A Minibinder for a Streptococcal Lipoprotein

A tryptophan, its broad ring lying against the starting binder, is the landmark of this site on a putative Streptococcus lipoprotein. Strands and loops surround it, and the binder facing them is 76 residues long.

Target sequence: MKKETTVPKLDIEAIKNNDLSSLEGTWRSQSGNEYIIKNSGEVDATWFTNDQKYESVVGLKVSKGQDSRNPETASISAWVKDSVAGGFVVVAVPSGVVMQPGDDGKITDKSNHAEERLFSGQQYEAMLMKPEDVYYRVKPDASKLDEEEKNLAQLQAEREAIKSSLESKEKKN

Starting binder: GNPRYYVAKVEDDGTVRVYEAKSKDDYDVDKLELVEELHSAMFNGVTKDTNKKNLELRDGVTVYLVDDNRLMIEIQ

Modelled complex:
Amino acid sequence: MKKETTVPKLDIEAIKNNDLSSLEGTWRSQSGNEYIIKNSGEVDATWFTNDQKYESVVGLKVSKGQDSRNPETASISAWVKDSVAGGFVVVAVPSGVVMQPGDDGKITDKSNHAEERLFSGQQYEAMLMKPEDVYYRVKPDASKLDEEEKNLAQLQAEREAIKSSLESKEKKN
Amino acid sequence: GNPRYYVAKVEDDGTVRVYEAKSKDDYDVDKLELVEELHSAMFNGVTKDTNKKNLELRDGVTVYLVDDNRLMIEIQ
């Protein structure tokens, strides 16, 4: 079967009710981090720092009573599988929504506000301070490359974009 | 059952060492058992400016900031 080229936009109200289906797909940051999210909320996560790669399986679940200072977004509990302490938050942000500043007003949302995106971390202001770690949805036109070539090419392109400019190269040529 | 407590200490190199504690005030890691190592890249780090609001990461989990590099984690 060919990959589906249409992906639903984030459905914040559904996510708040633990229907995570609109999150399904691949999300990448400019820093090269990647979440491959299944409609169950299970995530194959990859993080990079200092040229080292960290991989894990993460479970997403919306907890009862979870607060959000951004009512147009959804805050989602994330937990590294089998970890005793590996919890964090994923915040799903629809296109056009700007995250509120940090508590003192000095740290603001520097991410691409025109795109739907995921913030990820343990602390609100830390998530705002690193726009290069904000995740954006990956379009599925990469289906023409085999999986390993796609992963290598995209990692190399993302690292080059981080080093030099905001340019990104998602399309195969 | 009884709550479980863990102290997560973020080292300068990004290593996160997790220690088992007996109470929420038991954060002297020199006296505690190391039970897990993670990396701060998985969590977008800890900053001293995030301060005073606890995140409820999932049902029954509460996080308290101890200082610039230590978190107390309470699991019900």

All structures and outcomes here are computed, so each verdict reflects a modelled interface and no laboratory measurement. Each variant makes mutations in the template, the best binder so far, and is compared with it.

Variant 1. What happens when the starting binder's strands receive Tyr6 to Arg and Val35 to Gln? Result: The pair is predicted to be harmful, and no reliable pose emerges. In the template, Tyr6 packs against target Val84, which Val35 just brushes. Polar replacements may suit this nonpolar side chain poorly, though neither mutation is isolated.

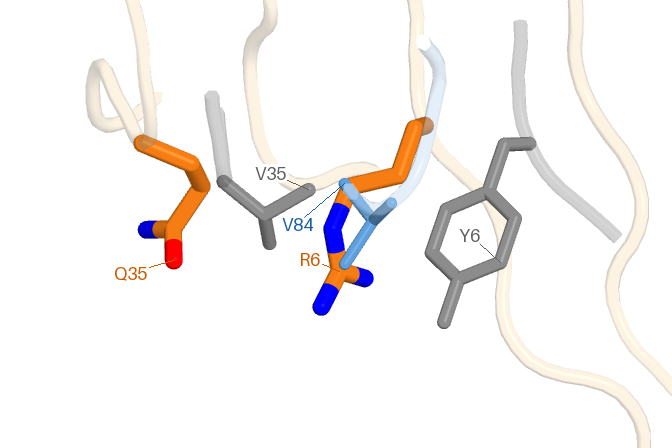
Tyr6 to Arg and Val35 to Gln near target Val84, with old side chains gray, new ones orange and target residues blue. Dashes in these pictures mark polar contacts in a single prediction; the text goes by what most predictions agree on, which may be fewer bonds.

Variant 2. How does Glu36 to Tyr, in the third strand, fare with the loop mutation Thr47 to His? Result: The variant ranks far worse and cannot be placed confidently. Glu36 hydrogen-bonds to target Ser83 and to the backbone of Val84 and Ala85, a pattern tyrosine would struggle to copy. Binder Thr47 only grazes target Gln123, but its share of the loss is unknown.

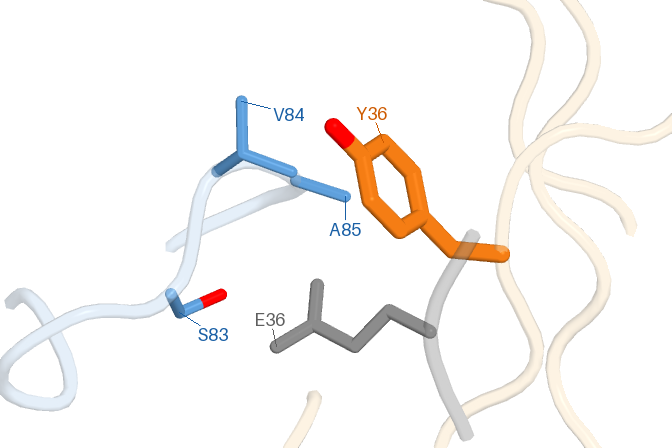
Glu36 to Tyr beside target Ser83, Val84 and Ala85.

Variant 3. What follows from two new loop charges, Leu34 to Glu and Asn51 to Lys? Result: They are expected to reduce affinity greatly, and the pose becomes uncertain. Leu34 has no lasting target contact and Asn51 hardly reaches target Asp103, so the contacts leave this unexplained.

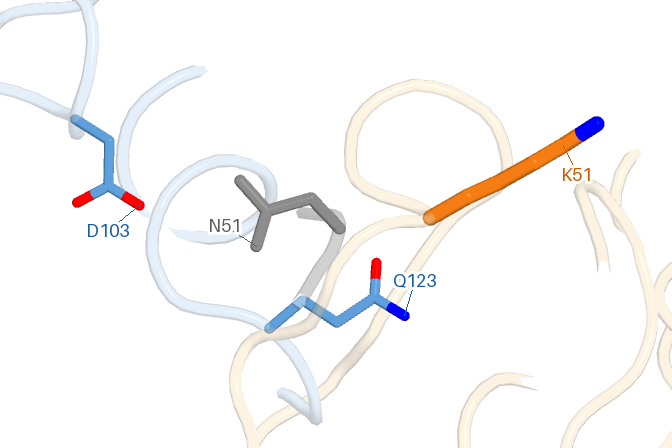
Asn51 to Lys near target Asp103 and Gln123, with the variant laid onto the template's pose.

Variant 4. What does the loop mutation Glu56 to Val do alone? Result: It is predicted to be helpful, and this variant becomes the template. Glutamate skims target Lys64, Gln66 and Ser77, whereas valine skims Val89. Elsewhere, binder His39 and Asn54 gain hydrogen bonds to target Tyr54 and Gln123, and Phe43 meets target Gly87, although Leu57 leaves target Trp79 and Ile73 leaves Ala85. The branched valine may help by reshaping its loop, since it makes little contact itself.

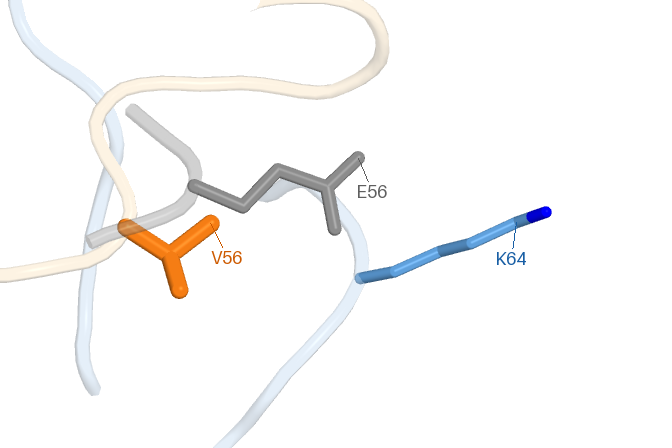
Glu56 to Val near target Lys64.

Variant 5. Next door in that loop, what is the effect of Leu57 to Met? Result: By the model, this variant is far less likely to bind. Leucine packs against target Gly87 and Phe88 while its backbone hydrogen-bonds to Ser77. Methionine keeps only Phe88, and binder Leu55 also loses target Val89. The more flexible side chain may hold this version of the loop less firmly.

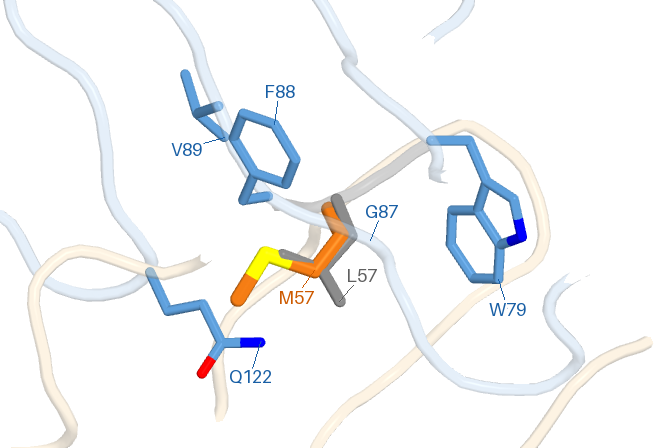
Leu57 to Met among target Trp79, Gly87, Phe88, Val89 and Gln122.

Variant 6. How do the loop mutations Thr50 to Ser and Asn54 to Leu compare with the template? Result: Together they rank worse. Neither residue at position 50 holds a steady contact. Leucine rests against target Gln123 but cannot replace the asparagine's hydrogen bond to it, and binder Asp59 loses its bond to target Lys64. The missing polar contacts are a plausible cause.

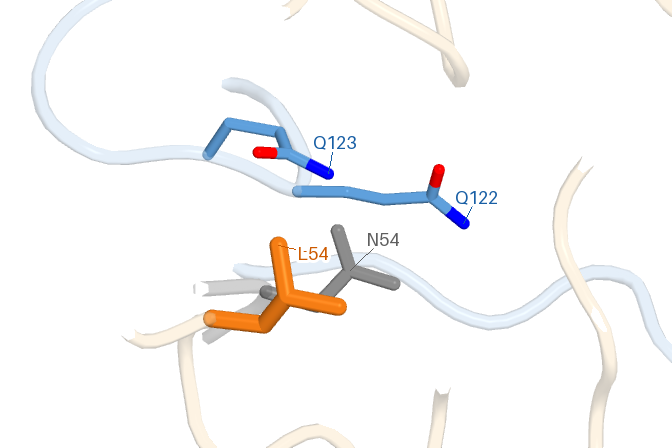
Asn54 to Leu beside target Gln122 and Gln123.

Variant 7. What comes of trading two loop charges through Lys52 to Phe and Asp59 to Ser? Result: The combination is expected to hurt badly. Lys52 forms a salt bridge with target Glu125, while Asp59 lies against target Ser63 and Lys64 and hydrogen-bonds to the latter's backbone. Neither replacement keeps a steady contact, so either loss could matter.

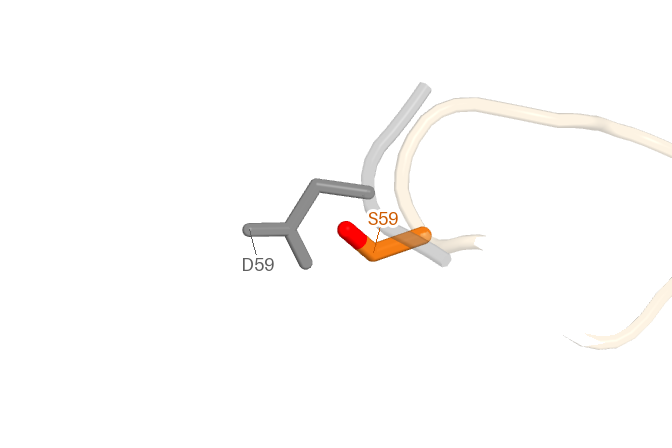
Asp59 to Ser, with the template laid onto the new pose and no target residue close enough to draw.

Variant 8. What does removing a hydroxyl from the first strand, with Tyr6 to Phe, do? Result: It is predicted to be very harmful. The ring still meets target Val84, but binder Glu36 stops packing there, and Phe43 and Lys52 lose their packing on target Gly87 and Glu125. The hydroxyl has no evident bond to the target, so it may instead help position neighbouring binder residues.

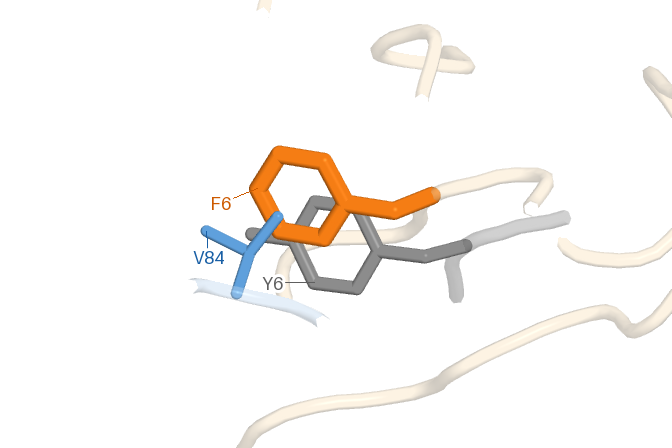
Tyr6 to Phe against target Val84.

Variant 9. What about Leu55 to Val in the loop, with Ile73 to Arg in the fifth strand? Result: The pair is expected to reduce affinity. Leu55 nestles among target Val89, Gln122, Gln123, Tyr124 and Met127, with a backbone hydrogen bond to Gln122, while Ile73 merely brushes target Ala85. The pose shifts and neither replacement stays in contact. Valine may be too short, though the arginine could contribute.

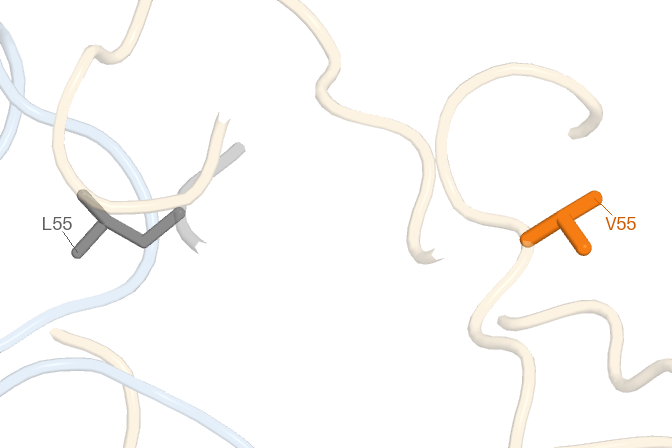
Leu55 to Val, with the template laid onto the new pose and no target residue within drawing range.

Variant 10. How does the first strand respond to Tyr6 to Met? Result: The variant ranks far worse. Methionine reaches target Ala85 as well as Val84, but the pose moves, binder His39 loses its hydrogen bond to target Tyr54, and Ala41 trades target Thr49 for Trp47. As with phenylalanine, nonpolar contact alone seems unable to replace tyrosine.

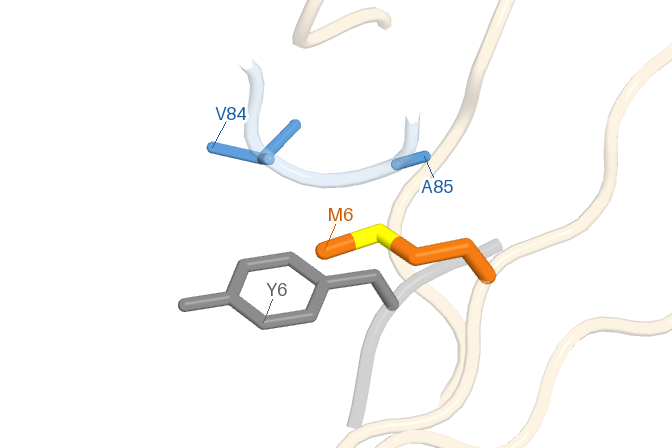
Tyr6 to Met beside target Val84 and Ala85.

Variant 11. What does the charge reversal Glu36 to Lys do in the third strand? Result: The model finds binding much less likely and offers no dependable pose. Glutamate can accept hydrogen bonds from target Ser83 and the backbone NH groups of Val84 and Ala85, whereas lysine's charged amine only donates. This lone mutation suggests that the target loop needs an acceptor, which also fits Variant 2.

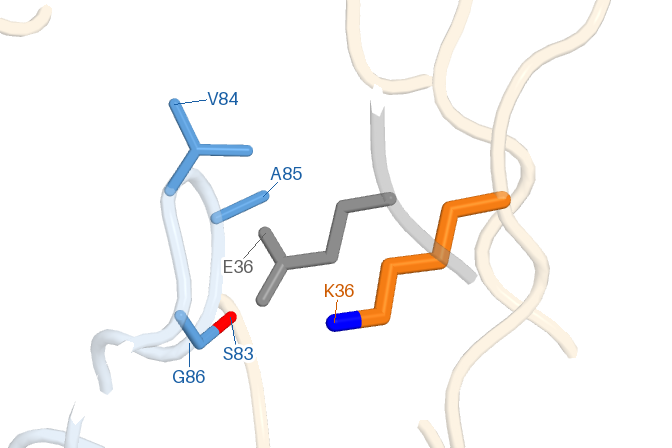
Glu36 to Lys beside target Ser83, Val84, Ala85 and Gly86.

Variant 12. How do Ala41 to Leu, in a loop, and Ile75 to Arg, in the fifth strand, fare? Result: They are expected to hurt. Leucine adds target Trp47 to alanine's contact with Thr49, while position 75 touches the target only lightly with either residue. The pose shifts, and binder Phe43 loses target Gly86 and Gly87. Extra bulk may displace the loop, but the two mutations cannot be separated.

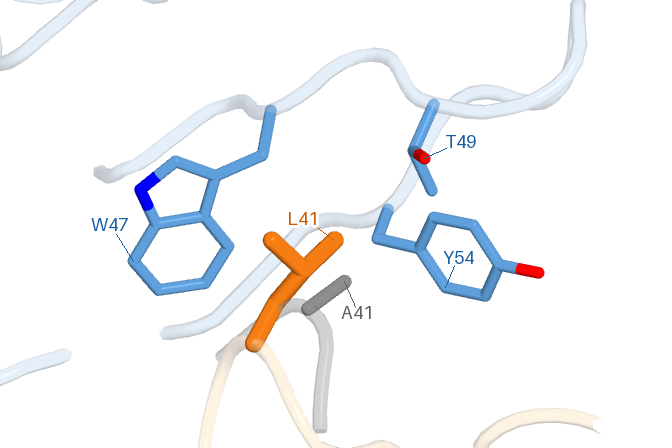
Ala41 to Leu near target Trp47, Thr49 and Tyr54, with the template laid onto the new pose.

Variant 13. What happens when Leu57 to Met is joined by its loop neighbour Arg58 to Pro? Result: The pair is expected to enhance affinity greatly, and it becomes the template. Arginine packs only on target Trp79, but proline also meets Ser77, Gly87 and Phe88, the last two formerly Leu57's partners. Met57 moves to target Gln122. Binder Lys53 gains a backbone hydrogen bond to target Gln123, and Asn54 switches from Gln123 to target Arg69 and Asp103. Since Met57 alone ranks far worse, proline makes the difference, probably by stiffening the loop and fitting against the aromatic rings. Whether it needs methionine is untested.

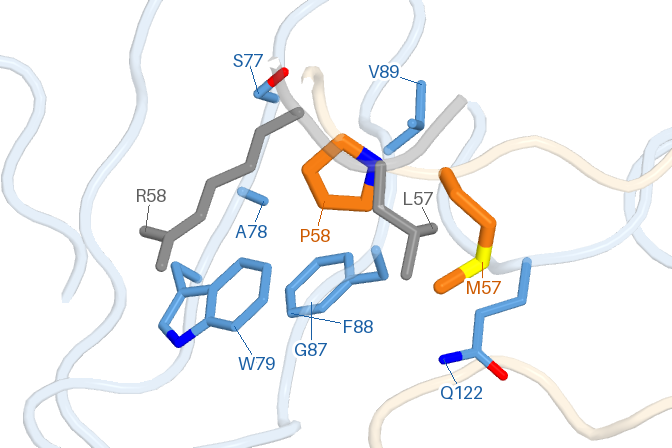
Leu57 to Met and Arg58 to Pro among target Ser77, Trp79, Gly87, Phe88 and Gln122.

Variant 14. In the third strand, what follows from Leu38 to Lys and His39 to Tyr? Result: The pair is predicted to be strongly harmful. Position 38 makes only glancing contact before and after. The new tyrosine packs on target Thr49 and Tyr54 but lacks histidine's hydrogen bond to Tyr54. Binder Phe43 and Lys53 also lose backbone bonds to target Gln122 and Gln123, suggesting that the larger ring, the new charge or both disturb the wider fit.

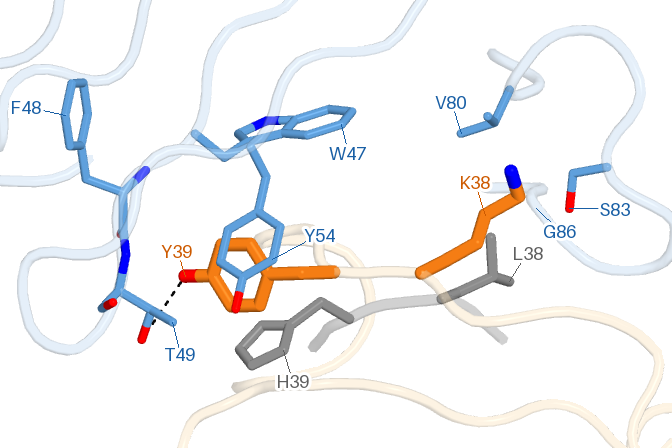
Leu38 to Lys and His39 to Tyr near target Thr49, Tyr54 and Ser83.

Variant 15. How does Val35 to Ala, in the third strand, do with Val46 to Ile in a loop? Result: This variant ranks better and becomes the template. Position 35 still just brushes target Val84. Where Val46 hardly reaches target Gln122, isoleucine packs against it and forms a backbone hydrogen bond, as binder Phe43 gives up its own. Met42 and Phe43 gain packing on target Tyr54 and Val80, although His39 loses its bond to Tyr54. Isoleucine's longer reach is a plausible explanation, but it is not tested alone.

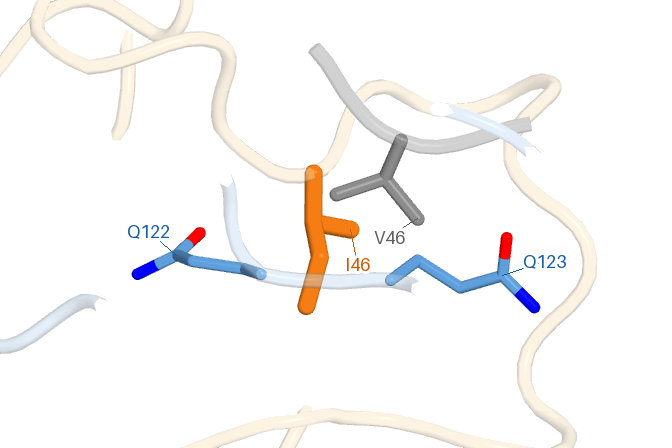
Val46 to Ile beside target Gln122 and Gln123.

Variant 16. What is the effect of Tyr6 to Ser in the first strand with Leu55 to Val in the loop? Result: Predicted affinity falls sharply, and no convincing pose remains. In the template, Tyr6 packs on target Val84 and Leu55 on target Gln123. Both replacements are shorter and may fall short of these partners. Serine supplies a hydroxyl, but without tyrosine's ring or reach.

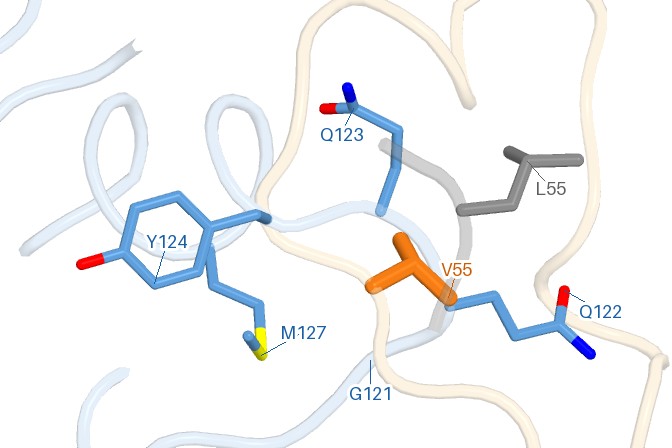
Leu55 to Val near target Gln122, Gln123 and Tyr124, with the variant laid onto the template's pose.

The best design overall is Variant 15, which carries Val35 to Ala, Val46 to Ile, Glu56 to Val, Leu57 to Met and Arg58 to Pro. It ranks far better than the starting binder, and its interface is modelled with confidence.

Final binder: GNPRYYVAKVEDDGTVRVYEAKSKDDYDVDKLELAEELHSAMFNGITKDTNKKNLVMPDGVTVYLVDDNRLMIEIQ

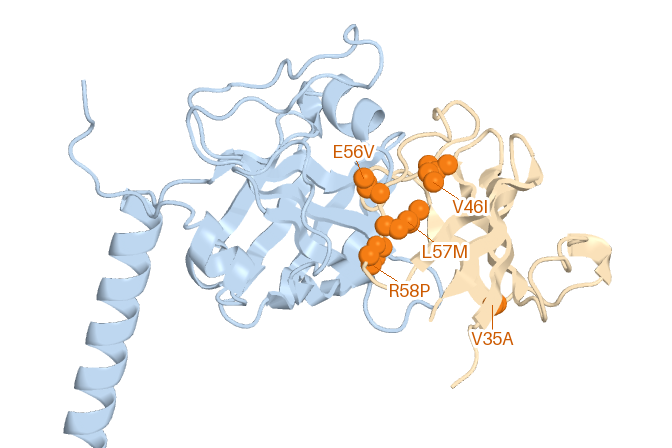
The whole final complex, with the target pale blue, the binder pale orange and side chains that differ from the start as orange spheres.

At the target loop from Ser83 to Ala85, the predictions favor a hydrogen-bond acceptor, binder Glu36, and a full tyrosine at binder position 6. Around target Trp47, Thr49, Tyr54 and Val80, they favor a small Ala41, the ring of His39 and the nonpolar Met42 and Phe43.

The target's Trp79 and Phe88 suit the compact, rigid Pro58, while Val89, Gln122 and Gln123 take nonpolar packing from binder Ile46, Leu55, Val56 and Met57, supported by backbone hydrogen bonds. Polar groups complete the interface: binder Asn54 bonds to target Asp103 and Glu125, Asp59 to Ser63 and the Lys64 backbone, and Asn44 to Lys130 and the Ser120 backbone.

The predictions argue most clearly against replacing binder Tyr6 or Glu36, or using Met57 without Pro58. On the weaker evidence of paired mutations, they also disfavor shortening Leu55, enlarging His39 or Ala41, and removing the polar groups of Asn54 or Asp59.